# Nanobody mutations at the surface of a glutaredoxin family protein

A methionine on a β-strand offered a flexible, nonpolar foothold on the target, a glutaredoxin family protein from Glutamicibacter. Other strand residues, a helix bearing both charged and hydrophobic side chains, and nearby loops completed the site. The binder was a 124-residue nanobody, with three binding loops (CDR1 to CDR3) supported by a framework.

Target sequence: MSKLVTLYTKPGSCGQCTSTRRSLDGAKIPYQEIVVNPSDKQSIDELKLIAKKLGEPETMPYVMVLDLDTEDTDGWFGYRPDKIDALELEIAGMPGGQE

Starting nanobody: QVQLQESGGGLVQAGGSLRLSCTTSGFVEHIVIESWFRQAPGEEREFVGAIYFIGGPIDYADSVKGRFTISRDNAKNTFYLQMNSLKTEDTAVYYCAKLGLLRIGGDLMHRLYWGQGTQVTVSS

Predicted complex (target, then binder):
């Protein structure tokens, strides 16, 4: 496994978080979920910086994908089934089967 | 310039304990993750555990939960892997890593820093 996938969610009702969990689970992509407390100003400020860098609204969830071999990062906010589908294909398409 | 250096590896008997240290020279702005990985010969690199600075949890791979503990000392710019109840299958080269956001010319960019690795050998 050459990817570290982290899913940042908010407490309470979050439809896009639910959809993202479902899609990642269905794709059998392992991930660590981290619930970000809205009172955690430091964490919220870091997410705002990332959203600004990506040019995206900071709408939960935030998904971070780190390729441990290439050190490439990808990330997005919100429910992005297109991104999850692409990630599933990338993992499946690796030479020799598994990475 | 940022450099990570592991220390504390060595030979230890099964059931024993060992503490690894990862000391950072230089400054990493906006730390996102501090983590430990390991790699045994002929195997892929395996996640061991991490401090997640966004949200704040410390989490571990299932294979080490209850036996390994990650902690940090900000004053020494160092984080640790305490390994207890060691098993022969814990034998590996252990790497520390940091993921941070670094500002370069006004652009905020992810940077992944790796240590050089330290050998842990658990004998039966």
């Amino acid at each position: 496994m050459s990817k570290l996938v982290t899913l940042y969610t908010k407490p309470g009702s979050c439809g896009q978080c639910t959809s993202t969990r479902r899609s990642l689970d269905g794709a059998k992509i392992p991930y660590q979920e981290i619930v970000v407390n809205p009172s955690d100003k430091q964490s919220i400020d870091e997410l705002k910086l990332i959203a600004k860098k990506l040019g995206e609204p900071e709408t939960m969830p935030y998904v971070m994908v780190l390729d441990l071999d290439t050190e490439d990062t990808d990330g997005w906010f919100g429910y992005r089934p297109d991104k999850i589908d692409a990630l599933e294909l990338e993992i499946a398409g690796m030479p020799g089967g598994q990475e | 310039q940022v450099q990570l250096q592991e220390s504390g590896g060595g030979l230890v008997q099964a059931g024993g304990s060992l503490r690894l240290s990862c000391t950072t020279s230089g400054f990493v702005e906006h730390i996102v993750i501090e983590s430990w990985f390991r790699q045994a010969p002929g195997e892929e690199r395996e996640f061991v555990g991490a401090i997640y600075f966004i949200g704040g949890p410390i989490d571990y791979a299932d294979s080490v939960k209850g036996r390994f503990t990650i902690s940090r000392d900000n004053a020494k710019n160092t984080f640790y892997l305490q390994m207890n109840s060691l098993k022969t299958e814990d034998t590996a080269v252990y790497y520390c890593a940091k993921l941070g956001l670094l500002r370069i010319g006004g652009d905020l960019m992810h940077r992944l820093y790796w240590g050089q690795g330290t050998q842990v050998t658990v004998s039966s």

Every structure and outcome here was computed, and none was measured in a laboratory. Residues are numbered sequentially along each chain, without an antibody numbering scheme. Each mutation was made in the template, meaning the best nanobody so far, and judged against it.

## Y52F

In the starting design, CDR2 residue Tyr52 lay against the target's strand residues Thr6, Gln32 and Ile34. With phenylalanine in its place, the complex was predicted to be far less stable. The variant could not be placed reliably on the target. Only the hydroxyl had been removed, which suggested that it mattered, although the contacts did not show why.

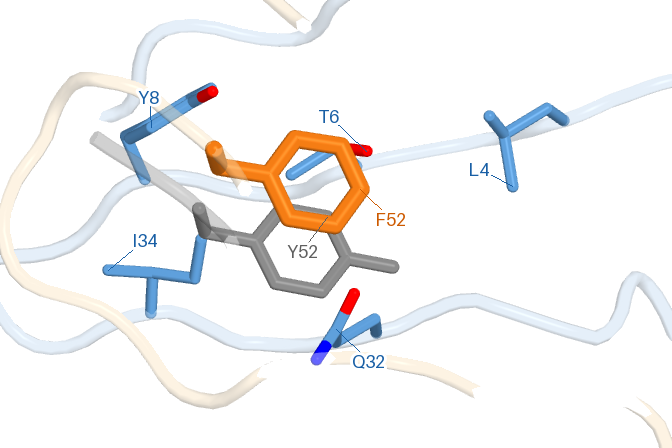
Y52F is shown near target Thr6, Gln32 and Ile34, with the old side chain gray, the new one orange and target residues blue. Throughout, dashed lines are the polar contacts of just the one model drawn; only those that persist from model to model count as bonds in the text.

## H110W

His110, in CDR3, touched the target's Thr73 before being changed to tryptophan. Benchmarked against the template, this variant ranked far higher for predicted binding. Trp110 kept that contact and also reached target Ile50, Lys53 and Met64, the strand methionine, while binder Leu101 met Lys53. The larger ring probably filled space between helix and sheet. H110W was carried forward.

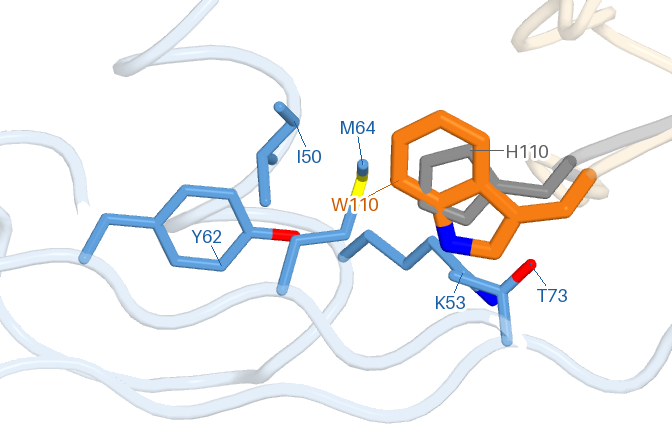
H110W is shown with target Ile50, Lys53, Tyr62, Met64 and Thr73.

## L99M

Methionine replaced Leu99, a CDR3 residue resting on target Met64 and Leu66. The variant's computed affinity was far lower than the template's. Met99 kept both partners and added target Thr73, and binder Asp59 gained a hydrogen bond to target Gln32. However, binder Leu108 left target Leu49, and binder Trp114 lost its hydrogen bond to target Glu71. The longer side chain may have displaced its neighbors.

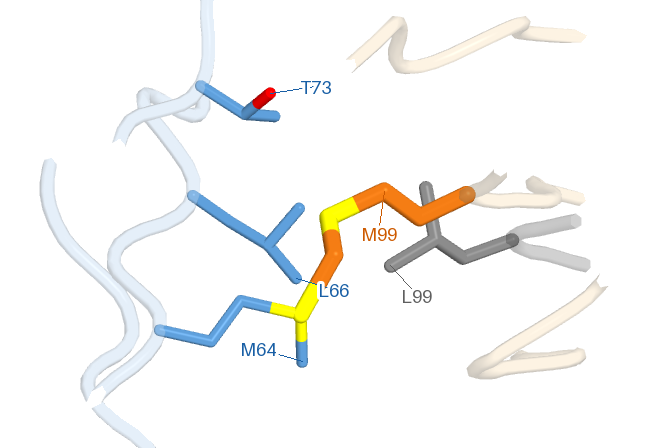
L99M is shown with target Met64, Leu66 and Thr73.

## R103V

Arg103 in CDR3, which only grazed Leu49 on the target helix, was changed to valine. As modelled, the binder became about as sticky toward the target as the template, which was retained. Val103 made no lasting contact, so this position probably contributed little with either residue.

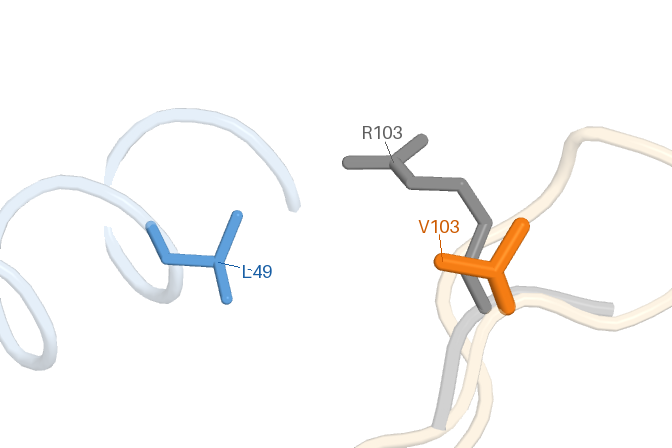
R103V is shown with target Leu49.

## I33V

Ile33 in CDR1 leaned on target Met64, and valine shortened it by one carbon. The mutation was expected to weaken the complex. Val33 only just reached the methionine, suggesting that the missing carbon had supplied useful hydrophobic contact.

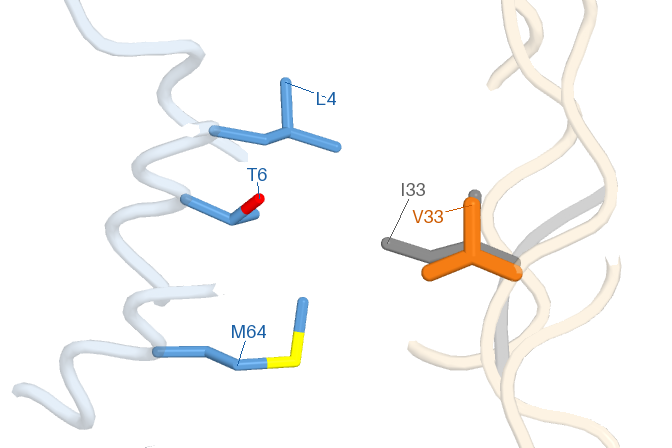
I33V is shown with target Leu4, Thr6 and Met64.

## L99V

Leu99, lying against target Met64 and Leu66, was next exchanged for valine. On this prediction, binding was weaker. Val99 touched only Leu66. Elsewhere, binder Trp110, Leu112 and Trp114 gained contacts, while His30, Phe47 and Leu112 lost some. Since both a longer and a shorter residue fared worse, leucine's particular shape seemed to suit this spot.

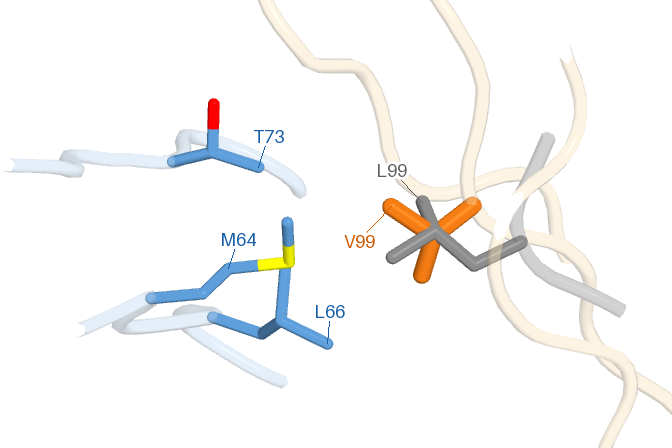
L99V is shown with target Met64, Leu66 and Thr73.

## I54W

Ile54 in CDR2 nestled between the target's strand residue Tyr8 and its helix residues Glu46 and Leu47. Once the binder acquired tryptophan there, the modelled complex was far less stable. No dependable binding arrangement emerged, perhaps because the broad, rigid ring could not fit where isoleucine had.

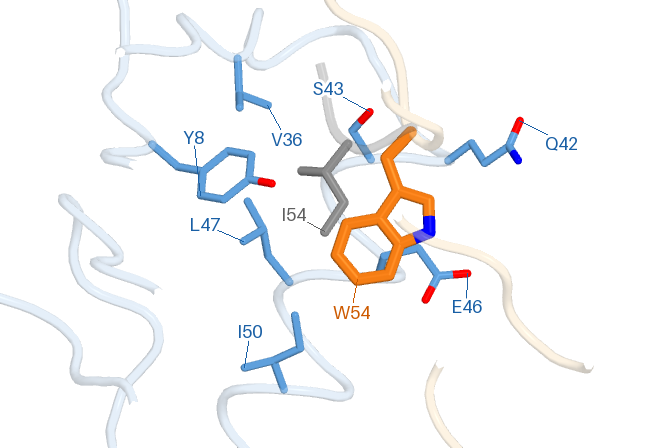
I54W is laid onto the template's pose, near target Tyr8, Glu46 and Leu47.

## Y52L

Leucine replaced Tyr52, whose ring covered target Thr6, Gln32 and Ile34. Against the template, the variant ranked far lower for predicted binding. Its position on the target was uncertain. Leucine offered neither a flat ring nor a polar tip, both plausibly useful on this partly polar patch.

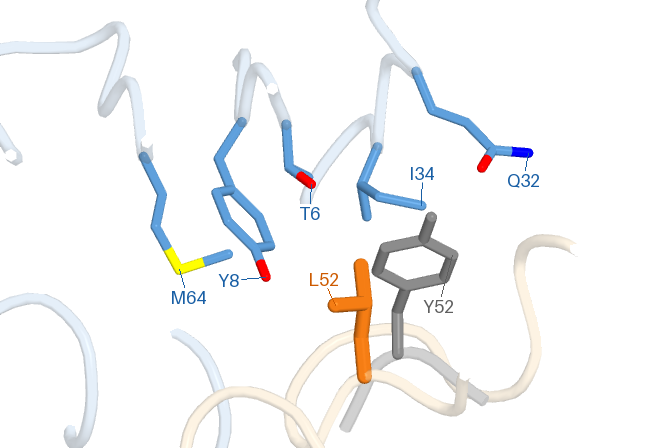
Y52L is shown with target Thr6, Tyr8, Gln32, Ile34 and Met64.

## L112W

Leu112 in CDR3, in contact with target Leu66 and Glu71, was enlarged to tryptophan. Computed affinity appeared far lower than the template's. With no trustworthy structure for the complex, crowding against these strand residues remained only a possible explanation.

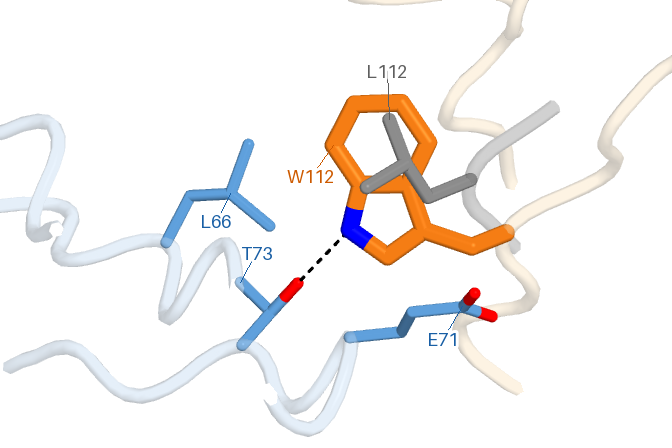
L112W is shown with target Leu66, Glu71 and Thr73.

## I54H

Histidine took the place of Ile54 among target Tyr8, Glu46 and Leu47. In the prediction, this rendered the binder far less sticky. The variant found no convincing placement. Taken with I54W, the result suggested that the recess preferred a compact aliphatic side chain to a ring.

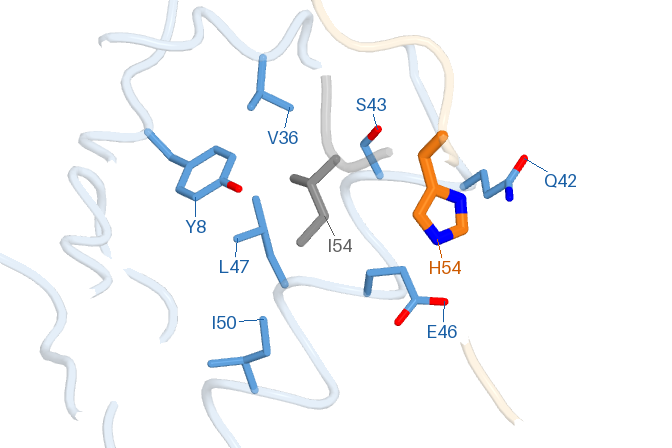
I54H is laid onto the template's pose, near target Tyr8, Glu46, Leu47 and Ile50.

## G55Y

Gly55 in CDR2, whose backbone formed a hydrogen bond with target Ser43, became tyrosine. This was expected to weaken the complex greatly. The binding geometry was left unresolved. Glycine allows close approach and unusual backbone angles, and a bulky side chain could have denied the loop either.

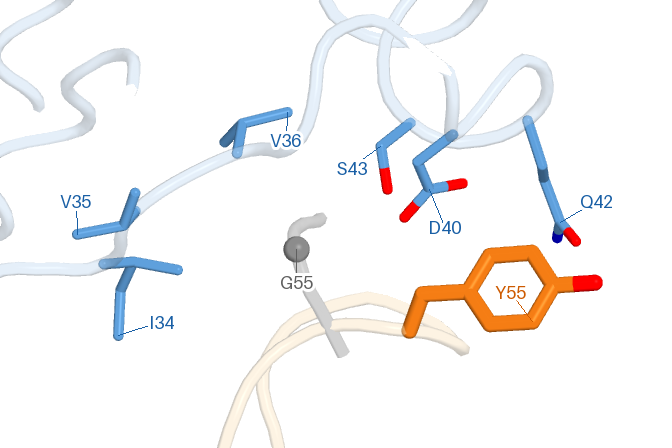
G55Y is laid onto the template's pose, near target Val36, Asp40, Gln42 and Ser43.

## L112R

Arginine replaced Leu112 beside target Leu66 and Glu71. Predicted binding became far weaker, and no reliable docking was found. Although arginine can pair with glutamate, putting a charge against the nonpolar Leu66 may have cost more than such a pair could return.

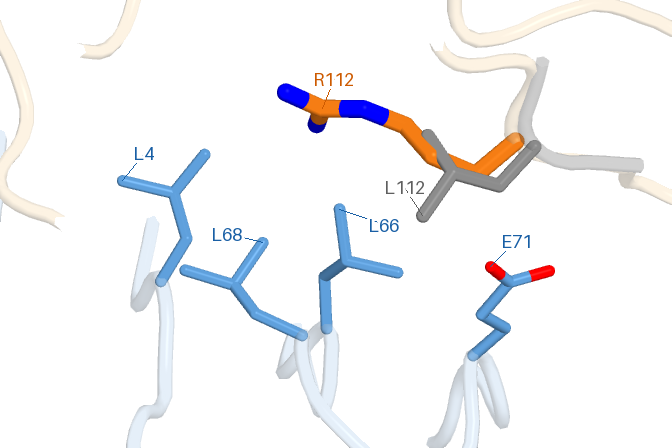
L112R is laid onto the template's pose, near target Leu4, Leu66, Leu68 and Glu71.

## H30R

His30 in CDR1 hydrogen-bonded to target Glu46 and rested against both it and Leu49. With arginine substituted, the computed complex was far less stable. Arg30 formed a salt bridge with Glu46 and touched target Gln42, but the binder shifted. Its Leu101 and Trp110 gained contacts, whereas its Ile54 lost target Glu46 and Leu47, and its Phe47 lost target Leu4. Accommodating the long arginine apparently sacrificed more valuable packing.

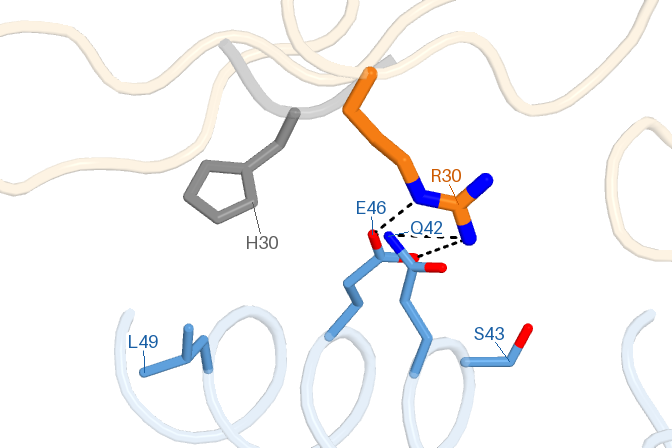
H30R is shown with target Gln42, Ser43, Glu46 and Leu49.

## V32I

Val32 in CDR1, which touched target Met64, was lengthened to isoleucine. Compared with the template, the variant ranked higher for predicted binding. Ile32 had the same partner, so the contacts alone did not explain the gain, though the extra carbon may have made a snugger fit. V32I joined H110W in the template.

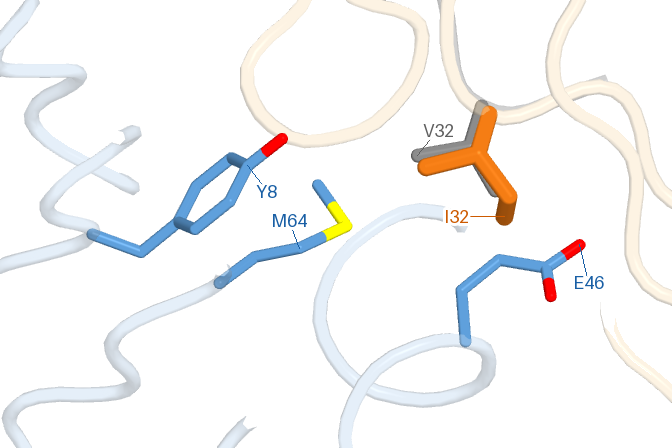
V32I is shown with target Tyr8, Glu46 and Met64.

## M109E

Glutamate replaced Met109, a CDR3 residue that merely brushed Lys53 on the target helix. The variant's modelled affinity was higher than the template's. Glu109 formed a salt bridge with that lysine, the likeliest source of the gain. Binder Phe37, Phe47 and the backbone of Arg45 also picked up contacts with target Met1. M109E was added to the template.

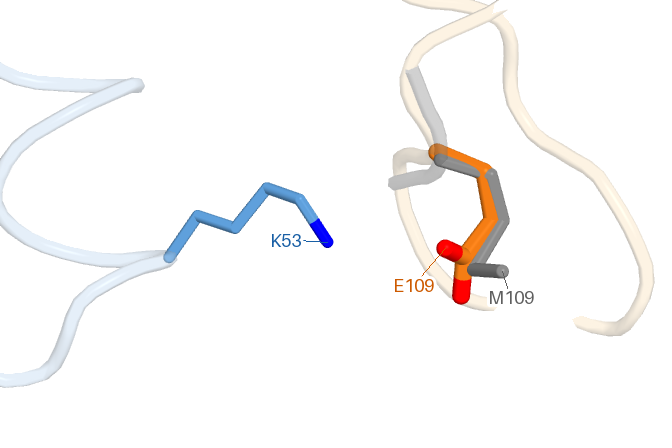
M109E is shown with target Lys53.

## Y52V

Tyr52, spanning target Thr6, Gln32 and Ile34, was reduced to valine. As computed, the binder became far less sticky toward the target. It had no well-defined bound position. With phenylalanine and leucine also disfavored, the whole tyrosine, hydroxyl included, seemed to be needed.

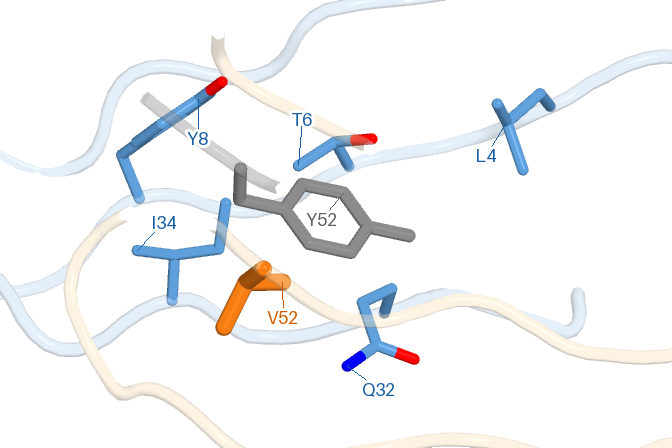
Y52V is shown with target Leu4, Thr6, Tyr8, Gln32 and Ile34.

## L112K

Lysine was substituted for Leu112, which lay against target Leu66 and Glu71. The mutation was expected to weaken the complex severely. Lys112 touched both residues but made no salt bridge with Glu71. Binder Ile54 gained target Ser43, yet binder Phe37 and Arg45 lost their contacts with target Met1, and Arg45 lost its salt bridge to target Asp69. Like arginine and tryptophan, lysine probably fitted poorly in a space suited to leucine.

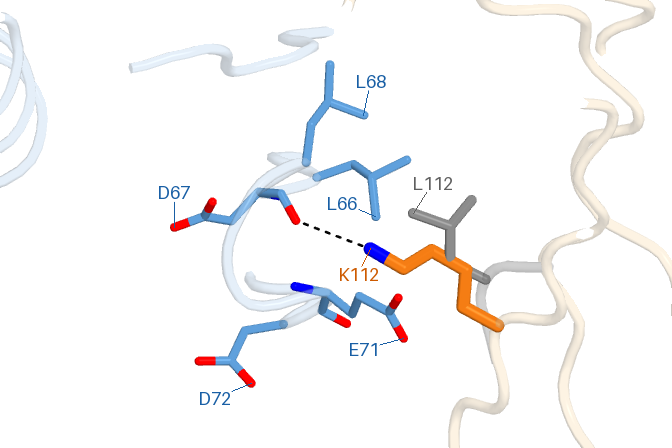
L112K is shown with target Leu66, Asp67, Leu68, Glu71 and Asp72.

## The resulting design and what the target favored

The best design carried V32I, M109E and H110W. It ranked far above the start for predicted binding, and its interface was modelled with confidence.

Final nanobody: QVQLQESGGGLVQAGGSLRLSCTTSGFVEHIIIESWFRQAPGEEREFVGAIYFIGGPIDYADSVKGRFTISRDNAKNTFYLQMNSLKTEDTAVYYCAKLGLLRIGGDLEWRLYWGQGTQVTVSS

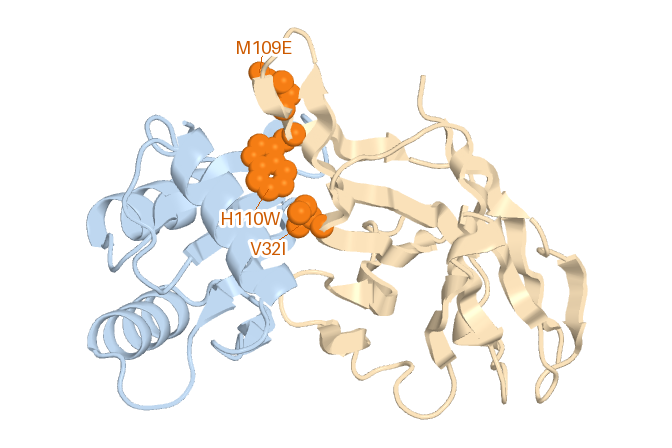
The final complex is shown with the target pale blue, the binder pale orange and the side chains that differ from the start as orange spheres.

The predictions favored closely fitted hydrophobic side chains around target Met64 and Leu66: isoleucine at binder positions 32 and 33, leucine at 99 and 112, and tryptophan at 110, reaching from sheet to helix. In CDR2 they favored keeping Tyr52 over the strands, Ile54 between strand and helix, and Gly55 beside target Ser43. Along the helix, they preferred histidine at position 30 for target Glu46 and glutamate at 109 for target Lys53, while position 103 seemed to matter little. The binder's framework residues Phe37, Glu44, Arg45, Phe47 and Trp114 engaged the target's N-terminus and the region around Leu68, but were never varied.

The predictions argued against shortening side chains that reached Met64, swapping Leu99 for methionine, putting rings at positions 54, 55 or 112, and placing long, positively charged residues at 30 or 112, even beside a target glutamate. A new salt bridge accompanied better predicted binding where the existing packing survived, and worse where that packing was disturbed.